# Tuning a nanobody against a HigA antidote protein

The surface this nanobody covers takes in the target's N-terminal tail, a helix bearing a tryptophan among aspartates, and a neighbouring loop and helix that present a tyrosine and an arginine. The target is a HigA family addiction module antidote protein from Pseudomonadota. Every structure and binding outcome here is a prediction from a modelled interface, not a measurement.

Target sequence: MHMHNPAHPGEILKDWLDDLDQTIAGFADRIDVSRTTMSKIINGHSRVTADVDLRLAAALGTTEGYWLRIQTQRDLWEAKQQARPNIQRLALAA

Starting nanobody: QVQLVESGGGLVQAGGSLRLSCAASGSTSSIMTMGWYRQAPGKERELVAAISRKGRPTYYADSVKGRFTISRDNAKNTVYLQMNSLKPEDTAVYYCAARPFTSLDLYWGQGTQVTVSS

A model of the two together, with the target as the first chain:
């Protein structure tokens, strides 16, 4: 299924933290990530790394890779909004 | 397992109103966010409105701001979309969706048709 403008992981994370009554700073401290890094992730200025995904999984109970998948879906959608070159498929042997 | 059942769709004249309902059942304790998506023929599915577990609206598409209101009745595990001042451009299948923290995929309802005639 193709989604229009899928959410950035930072947007979803911010919504969850608000619902859990967590400040960005307080949550950053909880998962031992700098407050600057956490703020950049939430505002879409930094990517979620595998290390951060695992820290989020520990704190929130998400499946490992949860945030990385959201990020990948957004990245692919953004790339598809631009002109794409015509790339010939390789002939793959069975 | 979470099941989502939408209701409330139908045919309405432009300027009219409809209220969509989405009843959730099953393992609903894993759900963090619920929302409404819509898909018109030949278009990608787009998010229309979303609501947090505590009942705080967290998103409205620009095209529906001021006309649509998402709300939640936690006692009934039901999410609503009040659609006012409907326009022909709002014609679509509307899908209820739930975002769990325990699964990489969203849960989806089967959809309900909304048709706005001029």
């Amino acid at each position: 299924m193709h989604m229009h403008n899928p959410a950035h992981p930072g947007e979803i994370l911010k919504d969850w933290l608000d619902d859990l009554d967590q400040t960005i700073a307080g949550f950053a401290d909880r998962i031992d990530v700098s407050r600057t890094t956490m703020s950049k992730i939430i505002n879409g200025h930094s990517r979620v790394t595998a290390d951060v995904d695992l820290r989020l999984a520990a704190a929130l109970g998400t499946t490992e890779g949860y945030w990385l998948r959201i990020q990948t879906q957004r990245d692919l959608w953004e790339a598809k909004q631009q002109a794409r070159p015509n790339i010939q498929r390789l002939a793959l042997a069975a | 397992q979470v099941q989502l059942v939408e209701s409330g769709g139908g045919l309405v004249q432009a300027g009219g109103s409809l209220r969509l309902s989405c009843a959730a059942s099953g393992s609903t304790s894993s759900i963090m966010t619920m929302g409404w998506y819509r898909q018109a023929p030949g278009k990608e599915r787009e998010l229309v409105a979303a609501i947090s577990r505590k009942g705080r609206p967290t998103y409205y598409a620009d095209s529906v701001k001021g006309r649509f209101t998402i709300s939640r009745d936690n006692a009934k595990n039901t999410v609503y979309l009040q659609m006012n001042s409907l326009k022909p451009e709002d014609t679509a299948v509307y899908y209820c969706a739930a975002r769990p923290f325990t699964s990489l995929d969203l849960y989806w309802g089967q959809g309900t048709q909304v048709t706005v005639s001029s």

Numbering runs sequentially along each chain, not by an antibody scheme. Mutations fall in the nanobody's binding loops, CDR1 to CDR3, and target residues are always identified as such. Each round is compared with the parent, the best design up to that point.

## 1. p.Met32Leu

Met32 in CDR1 rests against target Trp16. What does p.Met32Leu do to complex formation?

Complex formation is predicted to be disfavoured, and the variant has no reliable placement. Leucine is also hydrophobic, but its shorter, branched side chain may follow the tryptophan ring less well than flexible methionine.

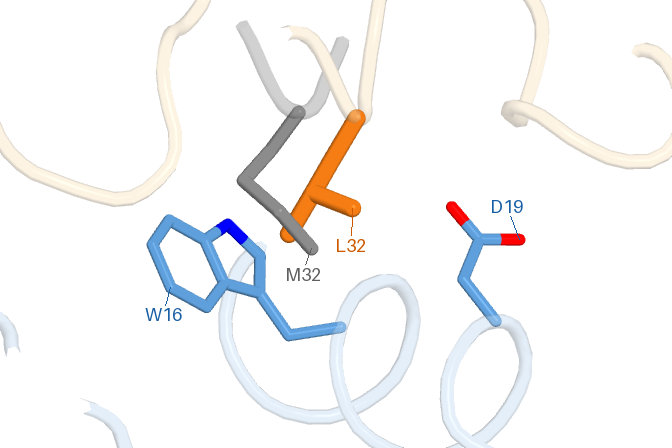
The p.Met32Leu site near target Trp16 and Asp19, with the old side chain gray, the new one orange and target residues blue. Each close-up shows one of several predicted models, with close polar atoms joined by dashes; the text counts only contacts that most of the models share.

## 2. p.Met32Ser

Is binding preserved when p.Met32Ser replaces the same methionine beside target Trp16 with a small polar residue?

No, predicted binding is reduced. The bound arrangement is uncertain, but serine probably offers too little nonpolar surface to cover the ring.

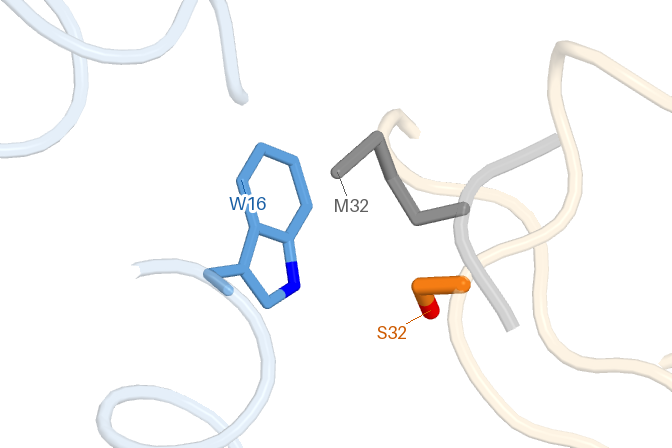
The p.Met32Ser mutation beside target Trp16.

## 3. p.Arg99Lys

Arg99 in CDR3 lies against target Ile12 and Trp16. How would p.Arg99Lys change the interaction?

It would be expected to weaken it, and no dependable pose emerges. Lysine keeps the charge, which suggests that arginine's reach or broad, flat tip matters here.

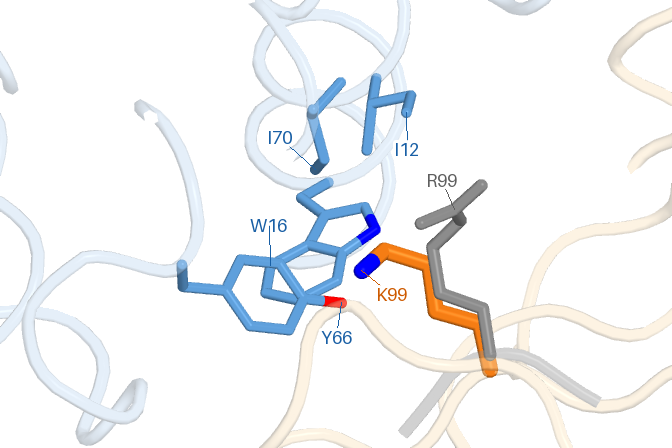
The p.Arg99Lys variant overlaid on the parent's pose, with target Ile12, Trp16 and Tyr66.

## 4. p.Thr33Ile

Thr33 in CDR1 only grazes target Trp16. Say we introduce p.Thr33Ile: gain, loss or no real change in binding?

A predicted loss, with the complex poorly defined. So faint a contact does not explain the result, though the missing hydroxyl or added bulk could contribute.

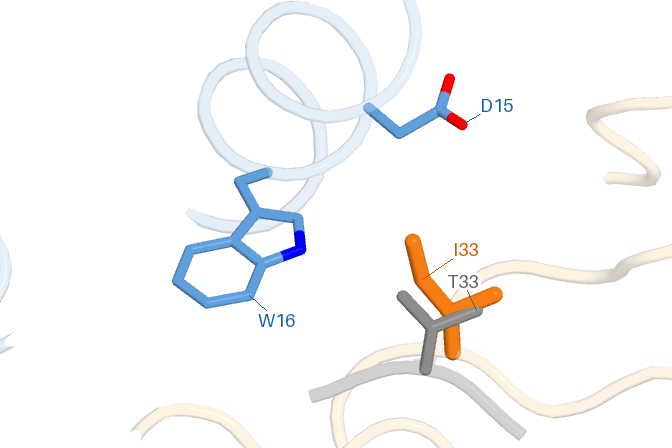
The p.Thr33Ile mutation near target Asp15 and Trp16.

## 5. p.Met32Gly and p.Thr102His

Met32 contacts target Trp16, while the backbone of Thr102 in CDR3 hydrogen-bonds to target Thr63. How do p.Met32Gly and p.Thr102His together alter the interaction?

The modelled interaction is diminished, and its geometry is uncertain. Losing methionine fits the earlier results at position 32, but the histidine's share cannot be separated.

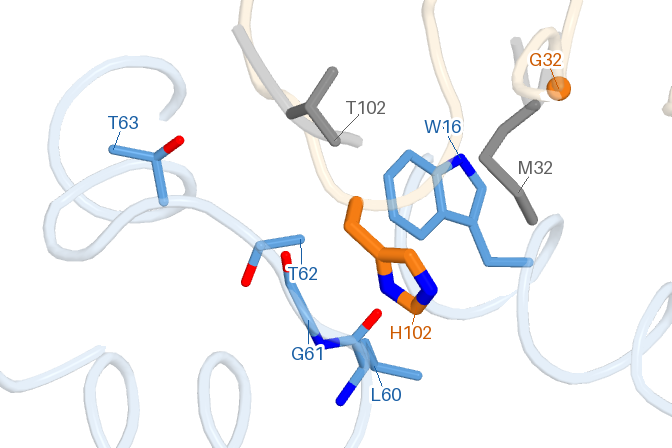
The p.Met32Gly and p.Thr102His variant on the parent's pose, with target Trp16, Gly61 and Thr63.

## 6. p.Arg99Leu and p.Leu104Trp

Arg99 meets target Ile12 and Trp16, and Leu104 in CDR3 nestles against target Thr63, Tyr66 and Arg69. What do p.Arg99Leu and p.Leu104Trp do to complex formation?

It is predicted to be disfavoured, with no trustworthy structure to inspect. Leucine may lack reach, tryptophan may crowd its site, or both.

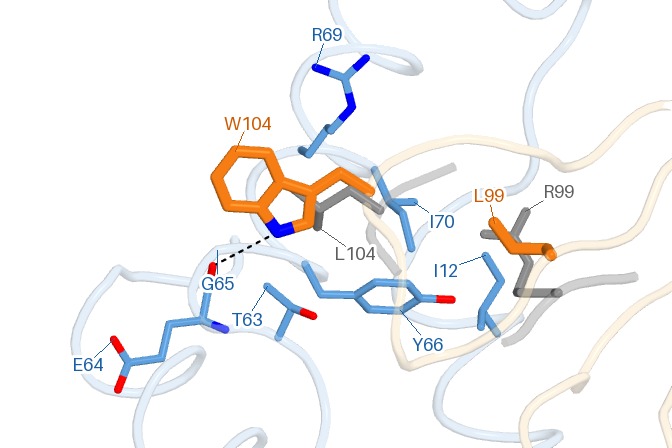
The p.Arg99Leu and p.Leu104Trp mutations with target Ile12, Thr63, Tyr66 and Arg69.

## 7. p.Phe101Glu

Phe101 in CDR3 presses against target Trp16 and Gly61. Is binding preserved in the p.Phe101Glu variant?

No, computed binding falls, and the nanobody cannot be placed with confidence. A carboxylate is costly to take out of water and is probably a poor substitute for an aromatic ring here.

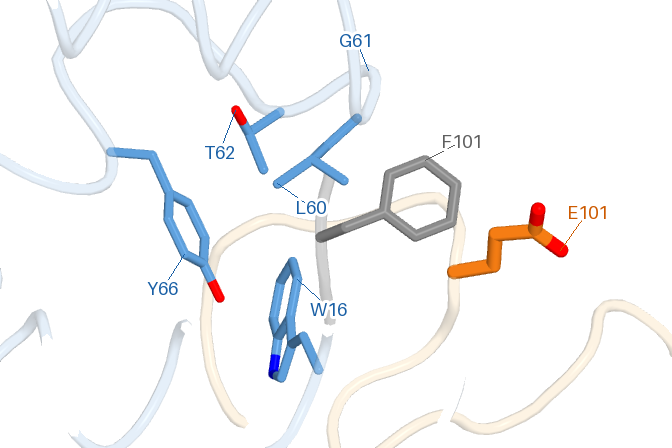
The p.Phe101Glu variant superimposed on the parent's pose, with target Trp16, Leu60 and Gly61.

## 8. p.Leu104Phe

Leu104 touches target Thr63, Tyr66 and Arg69. How would p.Leu104Phe change the interaction?

The prediction is that it likely wouldn't, so the starting design remains the parent. Phenylalanine keeps target Arg69 but exchanges the other partners for target Ile70 and Gln73, apparently an even trade.

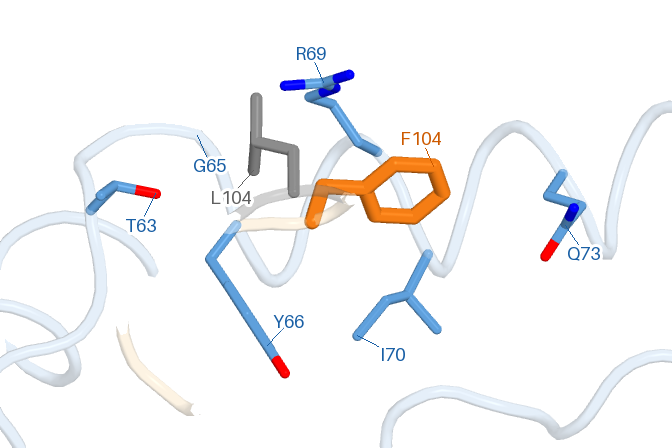
The p.Leu104Phe mutation among target Tyr66, Arg69, Ile70 and Gln73.

## 9. p.Phe101Gly

Say p.Phe101Gly removes the ring that meets target Trp16 and Gly61. Gain, loss or no real change?

A loss is predicted, and the binding mode is unresolved. Glycine may also loosen the loop, but the shared result with glutamate points to the missing ring.

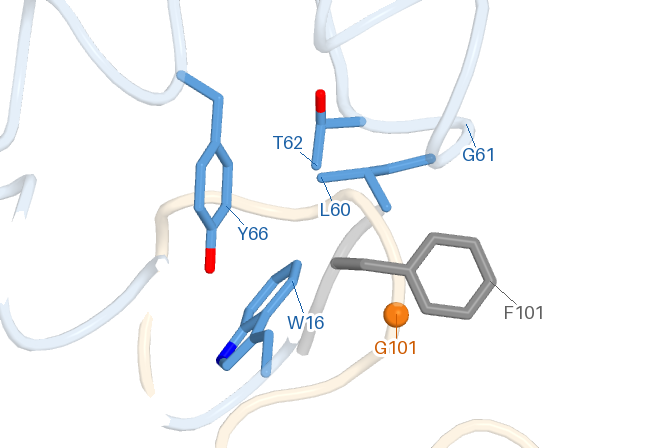
The p.Phe101Gly variant overlaid on the parent's pose, with target Trp16, Gly61 and Tyr66.

## 10. p.Ser52Ile

Ser52 in CDR2 touches and hydrogen-bonds to target Asp19. How does p.Ser52Ile alter the interaction?

The predicted interaction is greatly enhanced, and this variant becomes the parent. Isoleucine gives up the hydrogen bond but lies against both target Asp15 and Asp19.

Elsewhere, binder Thr33 gains a hydrogen bond to target Trp16, binder Arg53 a salt bridge to target Asp19, and binder Lys54 a hydrogen bond to the backbone of target Asp18. The larger, nonpolar side chain may seat the loop so that its neighbours engage the acidic helix better.

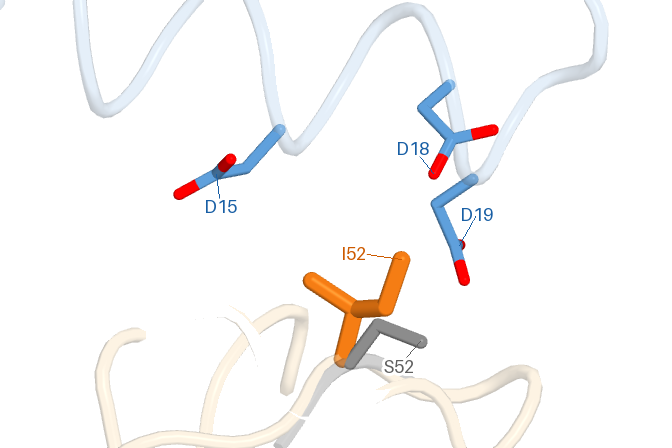
The p.Ser52Ile mutation beside target Asp15, Asp18 and Asp19.

## 11. p.Ser103Arg and p.Leu104Ile

In CDR3, Ser103 brushes target Thr63 and Tyr66, while Leu104 leans on both and on target Arg69. What do p.Ser103Arg and p.Leu104Ile do to complex formation?

It is predicted to be favoured, and both mutations join the parent. Arg103 only skims target Tyr66, and Ile104 sits against target Tyr66 and Arg69. Binder Thr58 gains a hydrogen bond to target Asp15, while binder Thr102 loses its backbone bond to target Thr63. The loops may settle differently, but neither mutation can be credited alone.

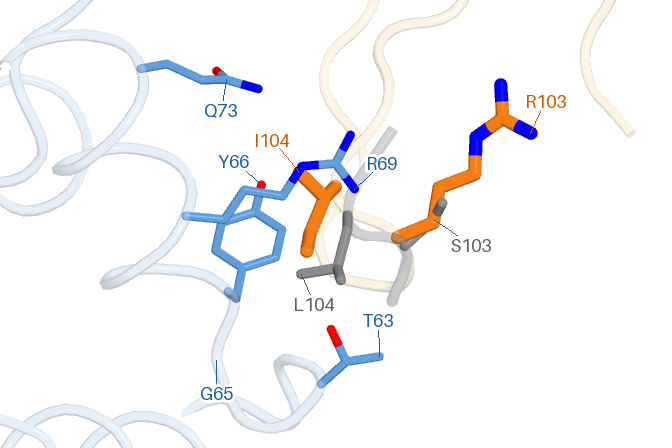
The p.Ser103Arg and p.Leu104Ile mutations near target Thr63, Tyr66 and Arg69.

## 12. p.Thr102Asp

Thr102 now makes only glancing contact with target Thr63. Is binding preserved with p.Thr102Asp?

Yes, predicted binding is essentially preserved, and the parent keeps threonine. Aspartate scarcely reaches target Gly61 and Thr63, so this side chain probably contributes little.

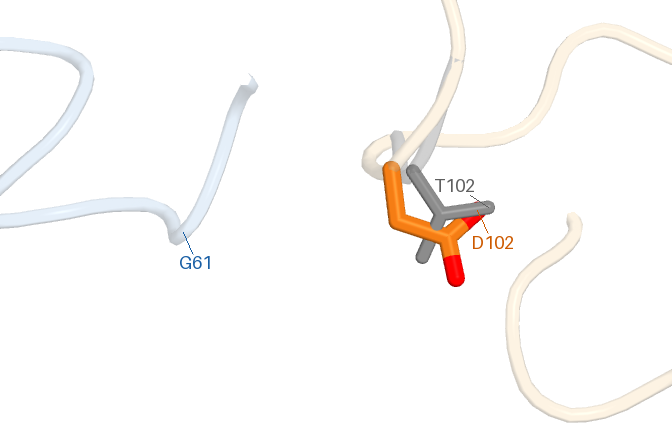
The p.Thr102Asp mutation near target Gly61.

## 13. p.Lys54His

Lys54 in CDR2 forms salt bridges with target Asp18 and Asp21 and hydrogen-bonds to the former's backbone. It also rests on target Asp19, bonding to it through its own backbone. How would p.Lys54His change the interaction?

It would be expected to weaken it greatly. Histidine touches and hydrogen-bonds to target Asp19, but the lysine's salt bridges vanish. Other contacts shift, and a new bridge from binder Arg56 to target Asp15 apparently cannot compensate. Shorter and mostly neutral, histidine probably suits this acidic cluster poorly.

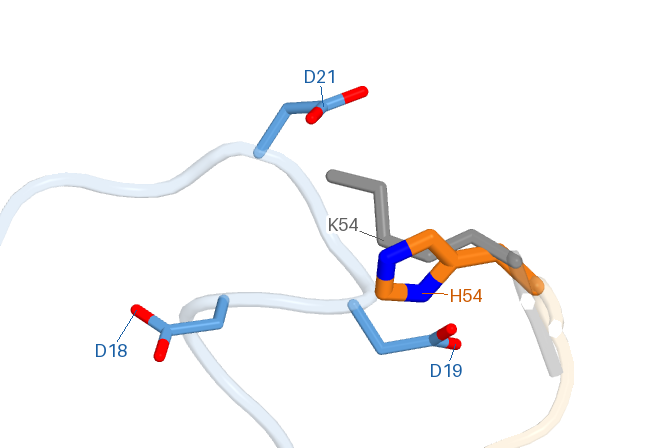
The p.Lys54His mutation with target Asp18, Asp19 and Asp21.

## 14. p.Pro100Thr

Pro100 in CDR3 hydrogen-bonds through its backbone to target Tyr66. Say we make p.Pro100Thr: gain, loss or no real change?

A computed loss. The bond survives, and binder Lys54 even adds contact with target Asp18, so the contacts offer no explanation. Proline's rigidity may help hold the loop in shape.

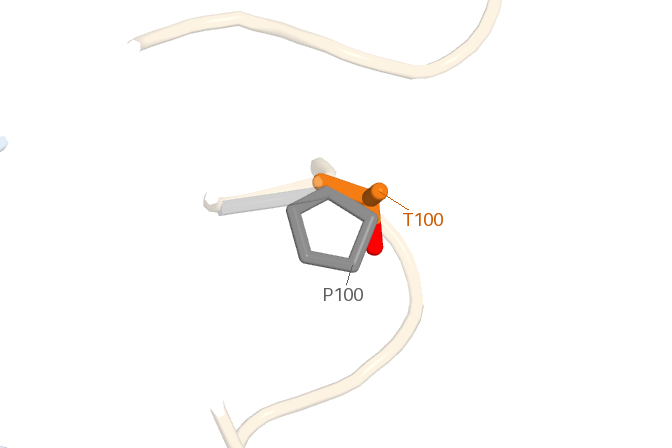
The p.Pro100Thr mutation, with no target residue near enough to draw.

## 15. p.Ile104Val

Ile104 lies against target Tyr66 and Arg69. How does p.Ile104Val alter the interaction?

The modelled interaction is enhanced, and valine is carried forward. It touches the same residues, leaving the gain unexplained by contacts, though a smaller branched side chain may fit more comfortably.

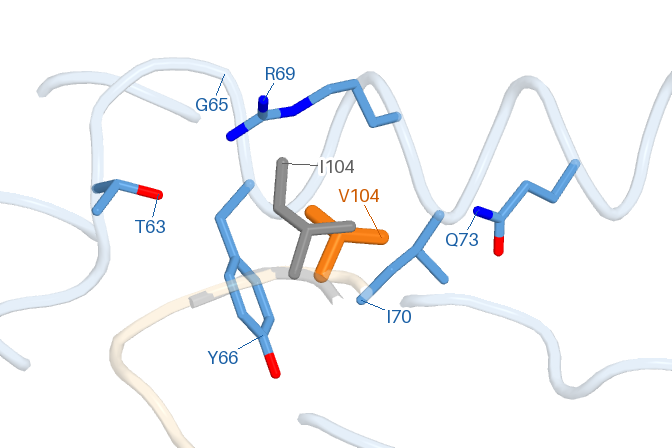
The p.Ile104Val mutation among target Tyr66, Arg69 and Ile70.

## 16. p.Met32Ala and p.Ile52Ser

Met32 rests on target Trp16, and Ile52 now spans target Asp15, Asp18 and Asp19. What do p.Met32Ala and p.Ile52Ser do to complex formation?

It is predicted to be strongly disfavoured. Ala32 still reaches target Trp16, and Ser52 recovers its hydrogen bond to target Asp19. However, binder Thr33 loses its bond to target Trp16, and binder Arg53 its packing and salt bridge with target Asp19. This looks like a reversal of round 10, although alanine may contribute.

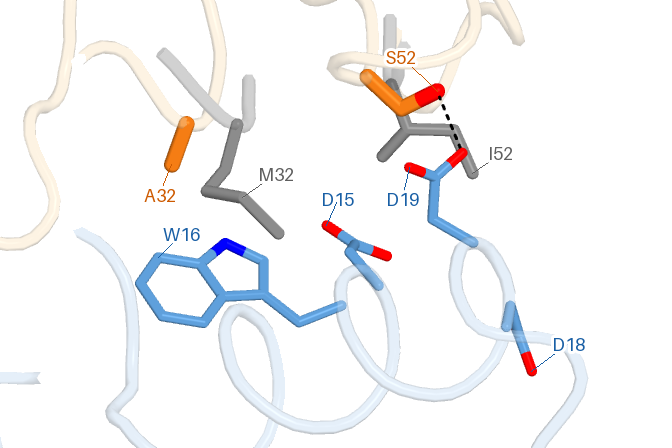
The p.Met32Ala and p.Ile52Ser mutations with target Asp15, Trp16, Asp18 and Asp19.

## 17. p.Ile52Ser and p.Val104Leu

Ile52 lies along the target's acidic helix, and Val104 meets target Tyr66 and Arg69. Is binding preserved when p.Ile52Ser and p.Val104Leu restore the starting residues?

No, predicted binding is sharply reduced. Leucine keeps valine's partners, and serine bonds to target Asp19. Binder Arg53 again loses its salt bridge, and binder Lys54 switches its hydrogen bond from the backbone of target Asp18 to that of target Asp19. The recurring pattern suggests that Ile52 organises CDR2, though leucine's share is not isolated.

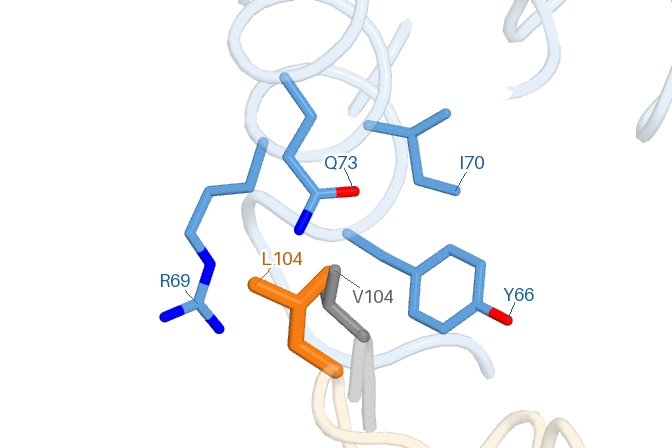
The p.Val104Leu mutation near target Tyr66, Arg69, Ile70 and Gln73.

## 18. p.Lys54Pro

Lys54 engages target Asp18, Asp19 and Asp21, using both side chain and backbone. How would p.Lys54Pro change the interaction?

It is predicted to weaken it severely, leaving no credible pose. Like histidine, proline probably suffers from lacking lysine's charge and reach. It also removes a backbone hydrogen-bond donor and may distort the loop.

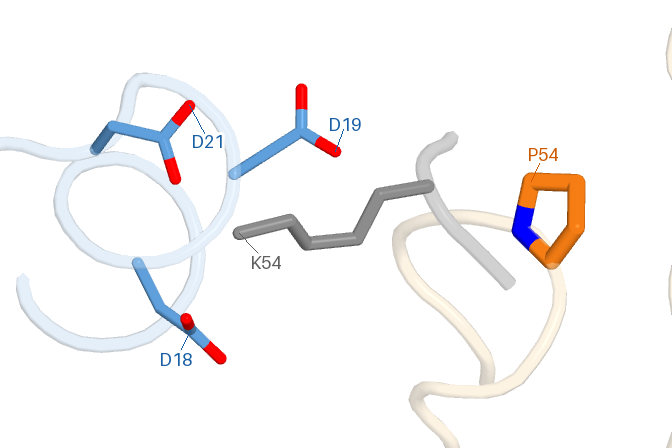
The p.Lys54Pro variant on the parent's pose, with target Asp18, Asp19 and Asp21.

## 19. p.Val104Glu

Val104 sits against target Tyr66 and Arg69. Say we introduce p.Val104Glu: gain, loss or no real change?

A large predicted loss, with the nanobody's position left in doubt. Although glutamate could in principle pair with the arginine, this site seems to call for nonpolar packing.

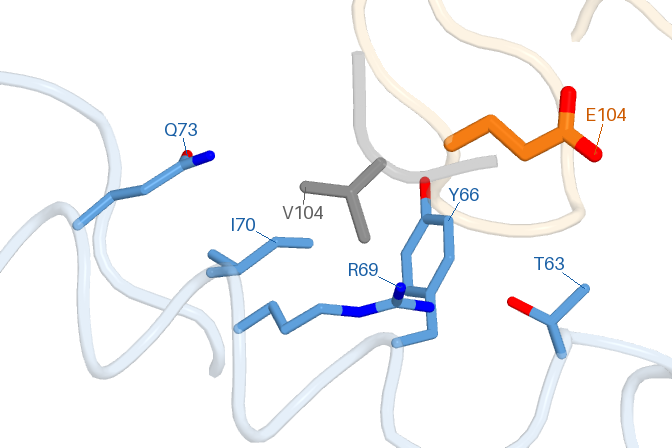
The p.Val104Glu variant overlaid on the parent's pose, with target Thr63, Tyr66 and Arg69.

## The resulting design

The best design is the parent from round 15, which differs from the start by p.Ser52Ile, p.Ser103Arg and p.Leu104Val. It is predicted to bind far better than the starting nanobody, through a confidently modelled interface.

Final nanobody: QVQLVESGGGLVQAGGSLRLSCAASGSTSSIMTMGWYRQAPGKERELVAAIIRKGRPTYYADSVKGRFTISRDNAKNTVYLQMNSLKPEDTAVYYCAARPFTRVDLYWGQGTQVTVSS

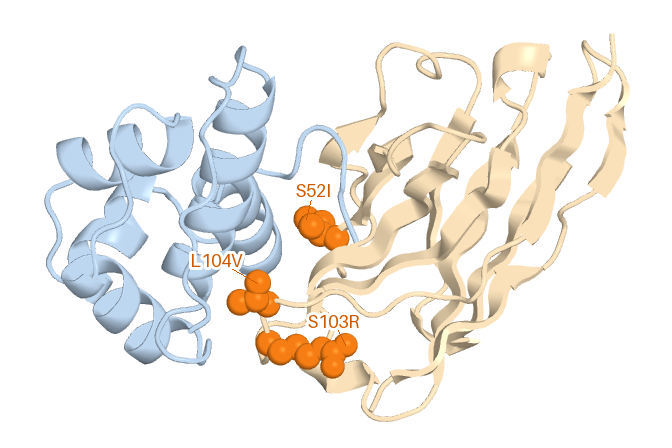
The whole final complex, with the target pale blue, the binder pale orange and side chains that differ from the start as orange spheres.

## What this target wants from a binder

Along the target's acidic stretch from Asp15 to Asp21, the predictions favour isoleucine at binder position 52, followed by positive side chains. Binder Arg53, Lys54 and Arg56 all form salt bridges in the final model. Of these, only Lys54 is mutated, and both histidine and proline carry a large predicted cost. Serine at 52 is disfavoured despite its direct hydrogen bond, so judge a residue by its effect on its neighbours too.

Around target Trp16, the predictions favour keeping the binder's flexible Met32, hydroxyl-bearing Thr33, long Arg99 and aromatic Phe101, with rigid Pro100 alongside. Even conservative swaps, leucine at 32 or lysine at 99, lower predicted binding.

Against target Tyr66 and Arg69, the predictions favour a compact hydrophobic residue at binder position 104, with valine ahead of isoleucine. Phenylalanine is tolerated in place of leucine without gain, while glutamate is one to avoid. Binder positions 102 and 103 make little contact, and Arg103 has no separately established benefit.

The binder's framework residues Tyr37, Glu44, Arg45, Glu46 and Trp108 hold the target's N-terminal tail in both the starting and final models. They are never varied, so the predictions give no reason to change them.